# Mutating a minibinder against a Ras-associating domain

The target is the Ras-associating domain of human Arf-GAP with Rho-GAP domain, ANK repeat and PH domain-containing protein 2.

Target: GDLLIEVYVERKEPDCSIIIRISPVMEAEELTNDILAIKNIIPTKGDIWATFEVIENEELERPLHYKENVLEQVLRWSSLAEPGSAYLVVKRFLT

Starting binder: SEEERFLGSLAELIEALRPFIPEEELEHIAEQAIKWFTRDPRLDPSARAQLEFYRDFVAAMRAQ

This is the structural model for those sequences.
Amino acid sequence: GDLLIEVYVERKEPDCSIIIRISPVMEAEELTNDILAIKNIIPTKGDIWATFEVIENEELERPLHYKENVLEQVLRWSSLAEPGSAYLVVKRFLT
Amino acid sequence: SEEERFLGSLAELIEALRPFIPEEELEHIAEQAIKWFTRDPRLDPSARAQLEFYRDFVAAMRAQ
Repeated sequence: GDLLIEVYVERKEPDCSIIIRISPVMEAEELTNDILAIKNIIPTKGDIWATFEVIENEELERPLHYKENVLEQVLRWSSLAEPGSAYLVVKRFLT
Repeated sequence: SEEERFLGSLAELIEALRPFIPEEELEHIAEQAIKWFTRDPRLDPSARAQLEFYRDFVAAMRAQ
């Protein structure tokens, strides 16, 4: 079934997150677009937005590929040493 | 070896990104790619997905 997750927009700060419902089939591109729509952000030409996975205690971050399943990725965090250290953030990829 | 192939693929990708990405960000991307790979030296899905994202980015920028 669906899961409620917290997703940050641009920065990992308490006032920069949205709680969103993730279906079992939602892909990363859909999450990115949904967040932009909720925040009324219209990308300017040249801006590339993506959902990034961050594992803060390990200082790891990466963009999710467009086709990655979001729910599957979030569920894999349960196997981390510190699951609470991981989060998603939608932000611009620098160009 | 898998490591040598990964590093070769990463090096090629970094050079392909260089026209579009500032040097500091390229260094960050390379460092991050290596860190993700070393979590699973057999090239887990996350390390591969990261490379695929940047590869698709290069293709899109070249098409413009």

All structures and binding effects described here are computed predictions, not measurements.

## 1. Arg48His, Ala49Asn, Asp56Gly

Q: What do these three helix 3 mutations do to the starting binder?

A: The candidate ranks about the same, so the start remains the working design. Asn49 adds a hydrogen bond to target Glu68, while Gly56 gives up one to target His65, and the effects may cancel. Position 48 has no lasting contact either way.

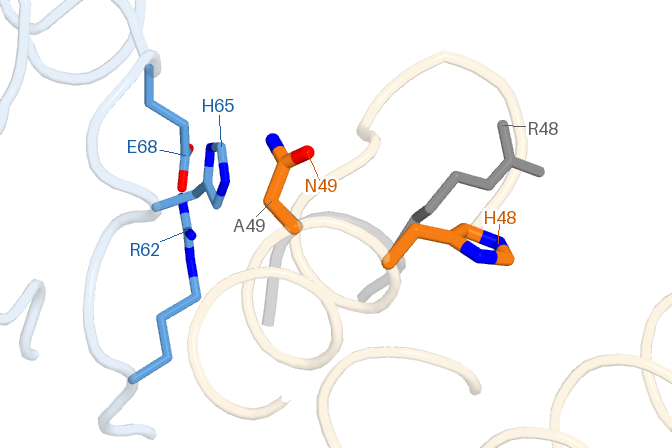
Ala49Asn and Arg48His, old side chains gray and new ones orange, with target Arg62, His65 and Glu68 in blue. Here and below, any dashes link polar atoms that lie close in one sampled model; a bond that most other predictions lack is treated as absent in the text.

## 2. Ser46Glu, Ala49Gln, Glu52Gln

Q: How does the same helix take this trio?

A: It is a predicted loss and is set aside. Glu46 forms a salt bridge with target Arg76 and a hydrogen bond to target Gln73, but sits near target Glu53. Repulsion between the acids may outweigh those gains, though the two glutamines could also contribute.

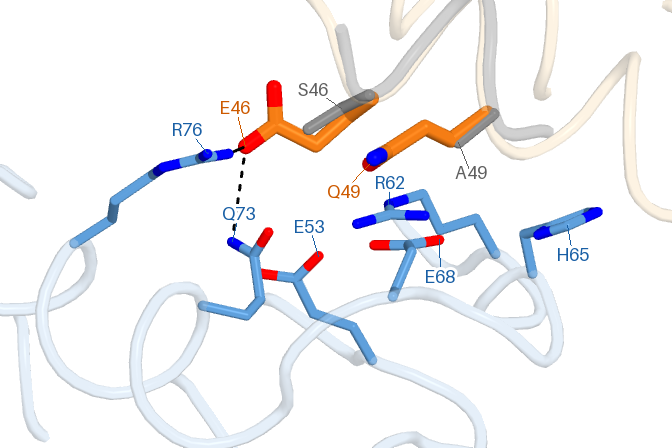
Ser46Glu and Ala49Gln, with target Glu53, Arg62, Glu68, Gln73 and Arg76.

## 3. His28Phe

Q: What happens with phenylalanine at position 28 of helix 2?

A: The ranking hardly moves, and histidine stays. The new ring still lies against target Glu61 but cannot hydrogen-bond to it, suggesting that this bond is dispensable.

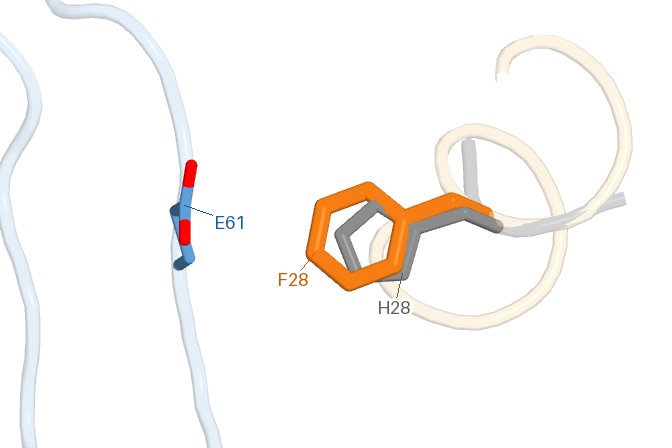
His28Phe beside target Glu61.

## 4. Leu26Ala, Ala49Asn

Q: What if Ala49Asn is paired with Leu26Ala in helix 2?

A: The pair is computed to be favorable and enters the working design. Asn49 keeps alanine's contact with target Glu68, and its amide adds a hydrogen bond. Position 26 makes no persistent contact, though binder Ile21 and Phe57 now reach target Leu94. Neither mutation can be credited alone.

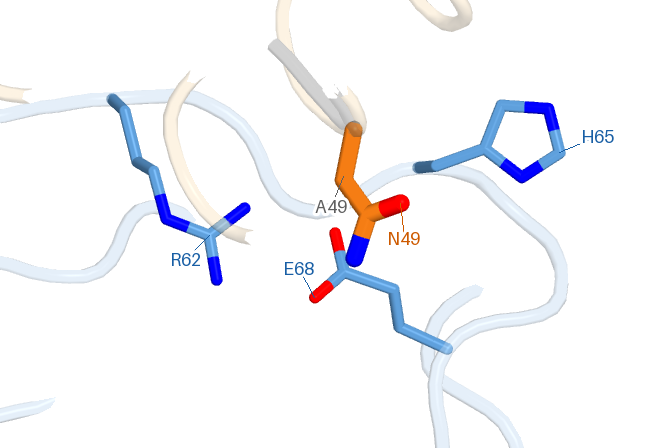
Ala49Asn with target Arg62, His65 and Glu68.

## 5. Arg55Lys, Asp56Gly

Q: How do these adjacent helix 3 mutations fare?

A: They bring a large predicted loss and are dropped. Asp56 had hydrogen-bonded to target His65, while Arg55 had no regular partner. The binder can no longer be placed reliably, so contacts offer no explanation. Glycine can loosen a helix, yet candidate 1 tolerates it here.

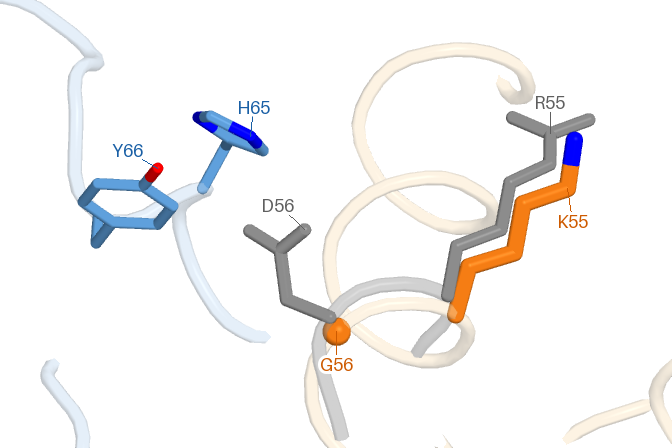
Asp56Gly and Arg55Lys with target His65 and Tyr66.

## 6. Asp44Arg

Q: What does reversing the charge at position 44 of helix 3 do?

A: It is predicted to stabilize the complex and is carried forward. Asp44 only grazes target Arg76, and Arg44 finds no consistent partner. The gain belongs to this mutation, but the contacts do not explain it.

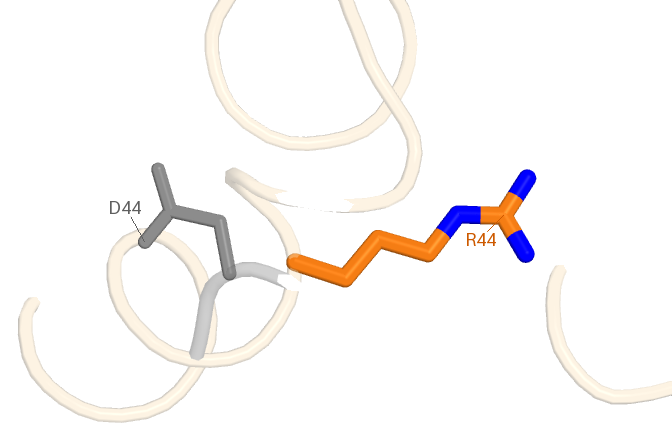
Asp44Arg, with the old binder laid onto the new pose and no target residue near enough to draw.

## 7. Phe53Leu

Q: What follows when leucine replaces this aromatic residue in helix 3?

A: The candidate is a poorer predicted binder, so Phe53 stays. The ring rests against target Ala50, Pro63, His65 and Phe93, whereas leucine misses Ala50. Binder Glu25 and Ile29 also lose target Phe93. The shorter, branched side chain probably covers too little of this largely nonpolar patch.

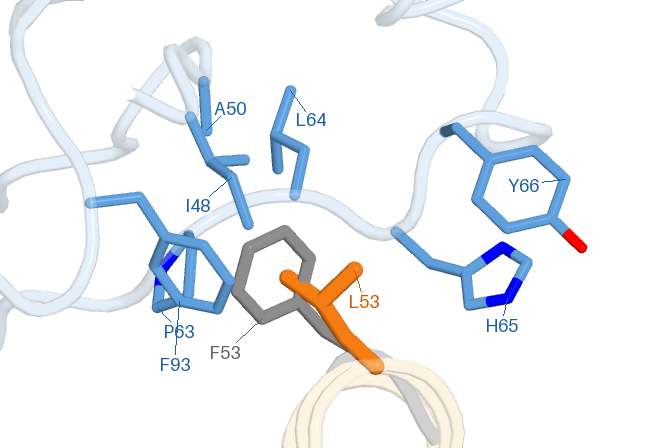
Phe53Leu with target Ala50, Pro63, His65 and Phe93.

## 8. Gln32Phe, Lys35Tyr, Asn49Ser

Q: What about two aromatics in helix 2, with serine in helix 3?

A: The candidate ranks far lower and is discarded, with no trustworthy bound arrangement. In the working design, Gln32 hydrogen-bonds to the backbone of target Glu59 and Glu61, and Lys35 forms a salt bridge with that same Glu59. These rings cannot reproduce that chemistry, a plausible cause, although Asn49Ser also alters the partner of target Glu68.

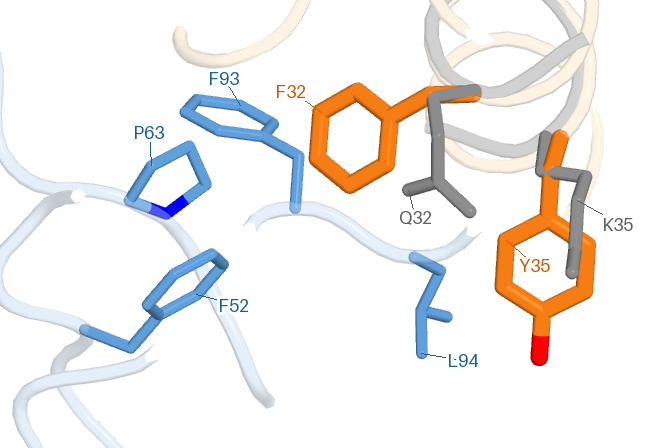
Gln32Phe and Lys35Tyr, with the old binder laid onto the new pose and target Phe52, Pro63, Phe93 and Leu94.

## 9. Asn49Ala

Q: What happens if position 49 alone returns to alanine?

A: The change is computed to be neutral, and Asn49 is retained. Alanine loses the hydrogen bond to target Glu68 and only brushes the surface. That bond therefore seems to matter little here, which cautions against crediting it for candidate 4.

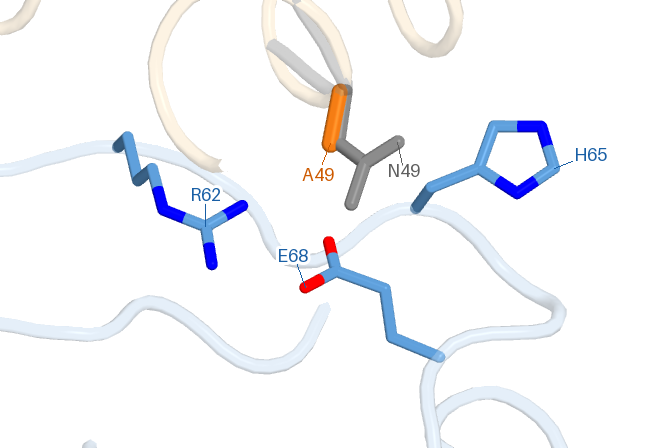
Asn49Ala with target Arg62, His65 and Glu68.

## 10. His28Arg, Asp56Tyr

Q: How do larger side chains fare at these sites in helices 2 and 3?

A: They give a slight predicted loss and are not kept. Arg28, like the histidine, only skims target Glu61. Tyr56 trades the hydrogen bond to target His65 for contact with target Tyr66, perhaps an unequal exchange, though neither mutation is isolated.

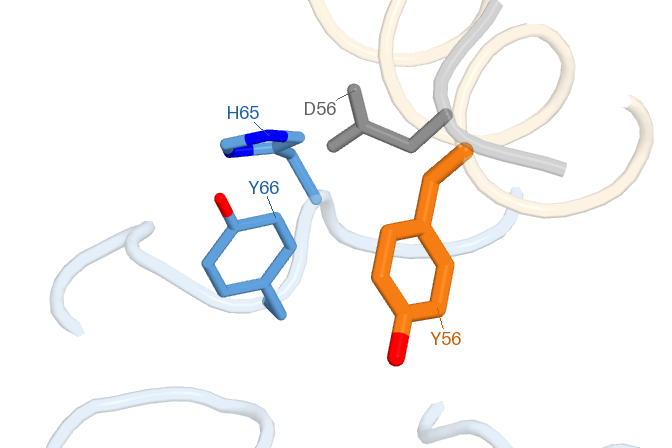
Asp56Tyr with target His65 and Tyr66.

## 11. Phe53Met

Q: How does methionine compare with phenylalanine at position 53?

A: It ranks about level, and the working design stands. Like leucine, it loses target Ala50 while keeping Pro63, His65 and Phe93, but it also reaches target Tyr66. Its long, flexible chain may recover coverage that leucine cannot.

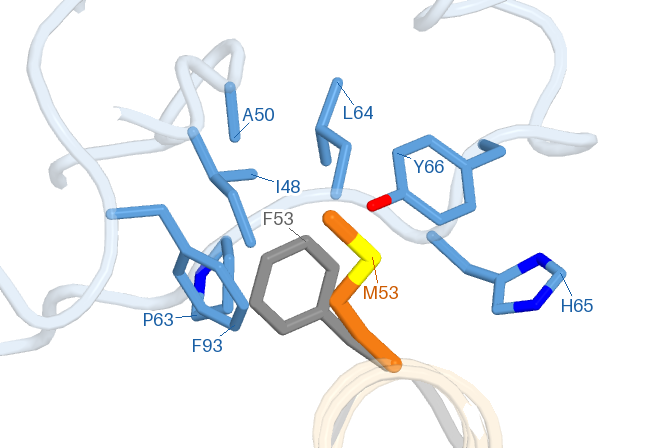
Phe53Met with target Ala50, Pro63, His65, Tyr66 and Phe93.

## 12. Arg39Tyr

Q: What comes of exchanging this helix 2 arginine for tyrosine?

A: Predicted binding is essentially unchanged, and Arg39 remains. Tyrosine replaces the salt bridge to target Glu58 with a hydrogen bond and leans on target Glu58 and Leu60. The added packing may compensate for the missing charge.

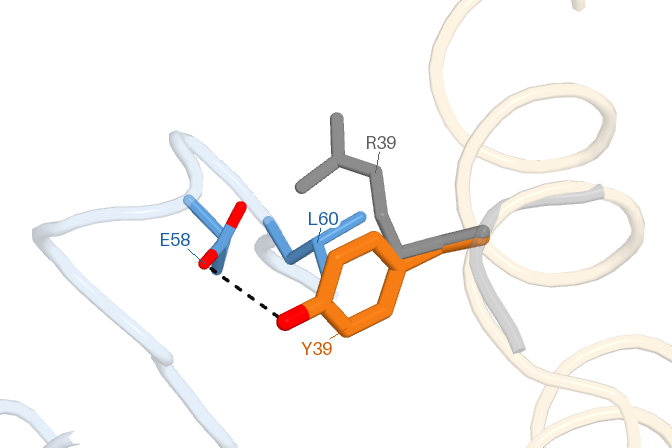
Arg39Tyr with target Glu58 and Leu60.

## 13. Ser46Ala, Phe53Trp, Asp56Gly

Q: What if one side chain in helix 3 grows while two shrink?

A: The candidate ranks higher and becomes the working design. Trp53 keeps phenylalanine's partners and extends to target Ile48. Ala46 still touches target Arg62 without serine's hydrogen bond, and Gly56 lets go of target His65. Broader nonpolar coverage by the indole ring would fit the leucine and methionine results, but the gain belongs to the trio.

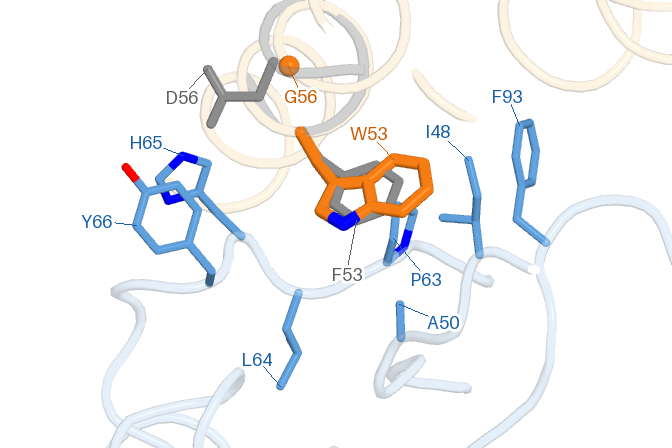
Phe53Trp and Asp56Gly with target Ile48, Ala50, Pro63, His65 and Phe93.

## 14. Pro22Trp, Ala46Gln

Q: What do a loop tryptophan and a helix 3 glutamine do together?

A: They are computed to be strongly unfavorable and are rejected. Gln46 adds a hydrogen bond to target Gln73, but Trp22 loses proline's faint touch on target Leu94. Nearby, binder Ile21 loses target Phe93 and Leu94, and binder Glu25 loses that Phe93 too. The rigid proline may hold the loop in place, though a larger residue at 46 could also hurt.

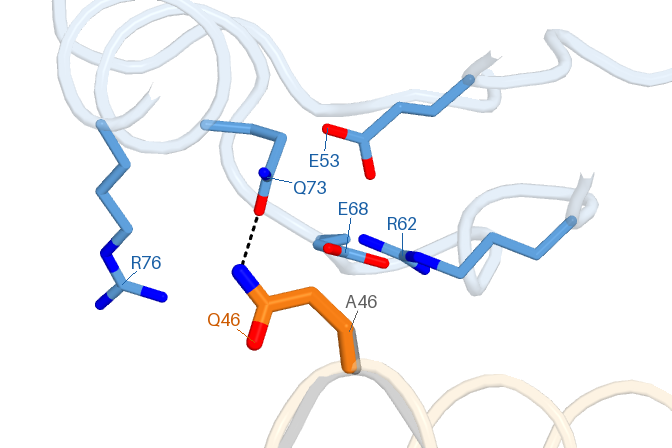
Ala46Gln with target Glu53, Arg62, Gln73 and Arg76.

## 15. Trp36Phe, Arg39His, Trp53Leu

Q: How does the binder respond to smaller side chains across helices 2 and 3?

A: The set is predicted to destabilize the complex greatly and is not adopted. No dependable placement emerges. Trp36 had touched target Glu53, Ile55, Leu60, Glu61 and Arg62 and hydrogen-bonded to the Glu61 backbone, a bond phenylalanine's ring cannot donate. That may compound the cost of leucine at 53 and of removing the arginine paired with target Glu58.

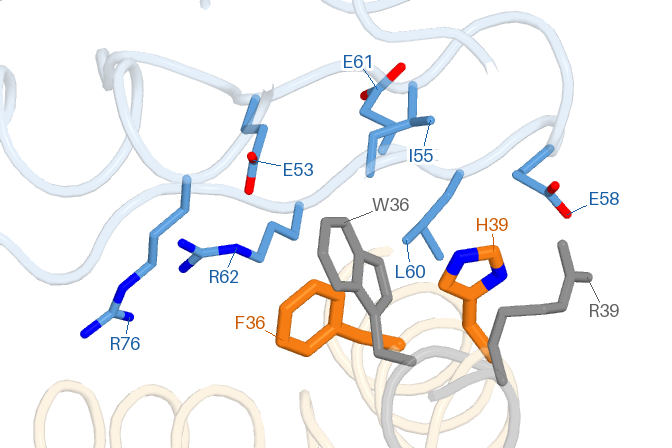
Trp36Phe and Arg39His with target Ile55, Glu58, Leu60, Glu61 and Arg62.

## 16. Gln32Arg, Trp36Glu, Asn49Asp

Q: What happens when these three neutral residues become charged?

A: The result is a far poorer predicted binder, and the working design is kept. Its position on the target is uncertain, so only the old contacts offer clues. Glu36 removes a broad ring and would put an acid near target Glu53, Asp49 would face target Glu68, and Arg32 may disrupt glutamine's bonds to the target backbone. Any of these could contribute.

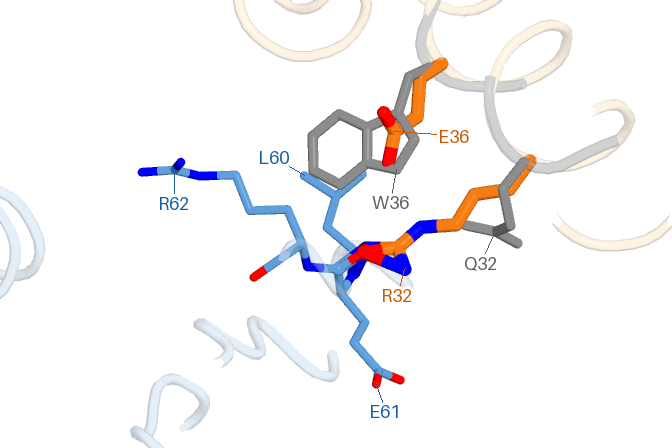
Trp36Glu and Gln32Arg, with the old binder laid onto the new pose and target Leu60, Glu61 and Arg62.

## The final design and what the target wants

Candidate 13 is the best overall. It carries Leu26Ala, Asp44Arg, Ser46Ala, Ala49Asn, Phe53Trp and Asp56Gly, ranks far higher than the start, and has a confidently predicted interface.

Final binder: SEEERFLGSLAELIEALRPFIPEEEAEHIAEQAIKWFTRDPRLRPAARNQLEWYRGFVAAMRAQ

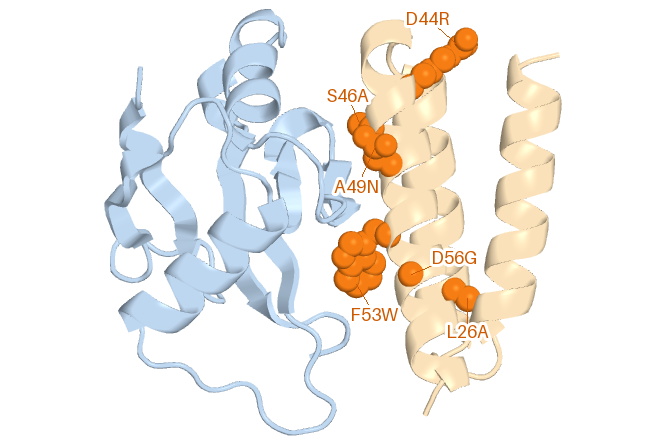
The whole final complex, target pale blue and binder pale orange, with side chains that differ from the start as orange spheres.

The predictions favor a binder that covers two areas. Along the target strand around Glu59 to Arg62, they favor keeping binder Trp36 for its broad ring and hydrogen bond, Gln32 for bonding to the backbone, and Lys35 for its positive charge, although these are only ever mutated in groups. Binder position 39 accepts arginine or tyrosine opposite target Glu58.

On the patch formed by target Ile48, Ala50, Pro63, His65 and Phe93, they favor a far-reaching hydrophobic side chain at binder position 53. Tryptophan appears in the best design, supported by binder Tyr54 and Phe57, while Ile21 in the binder's loop meets target Phe93 and Leu94. They also favor Arg44, for unclear reasons, and seem to prefer a small residue at 46.

The predictions argue against leucine at 53 and, less certainly, against replacing Pro22, Gln32, Lys35 or Trp36, or placing acids beside the target's glutamates. An extra hydrogen bond is a poor guide by itself, since those from binder positions 28, 46, 49 and 56 can all be absent in candidates that rank as well or better.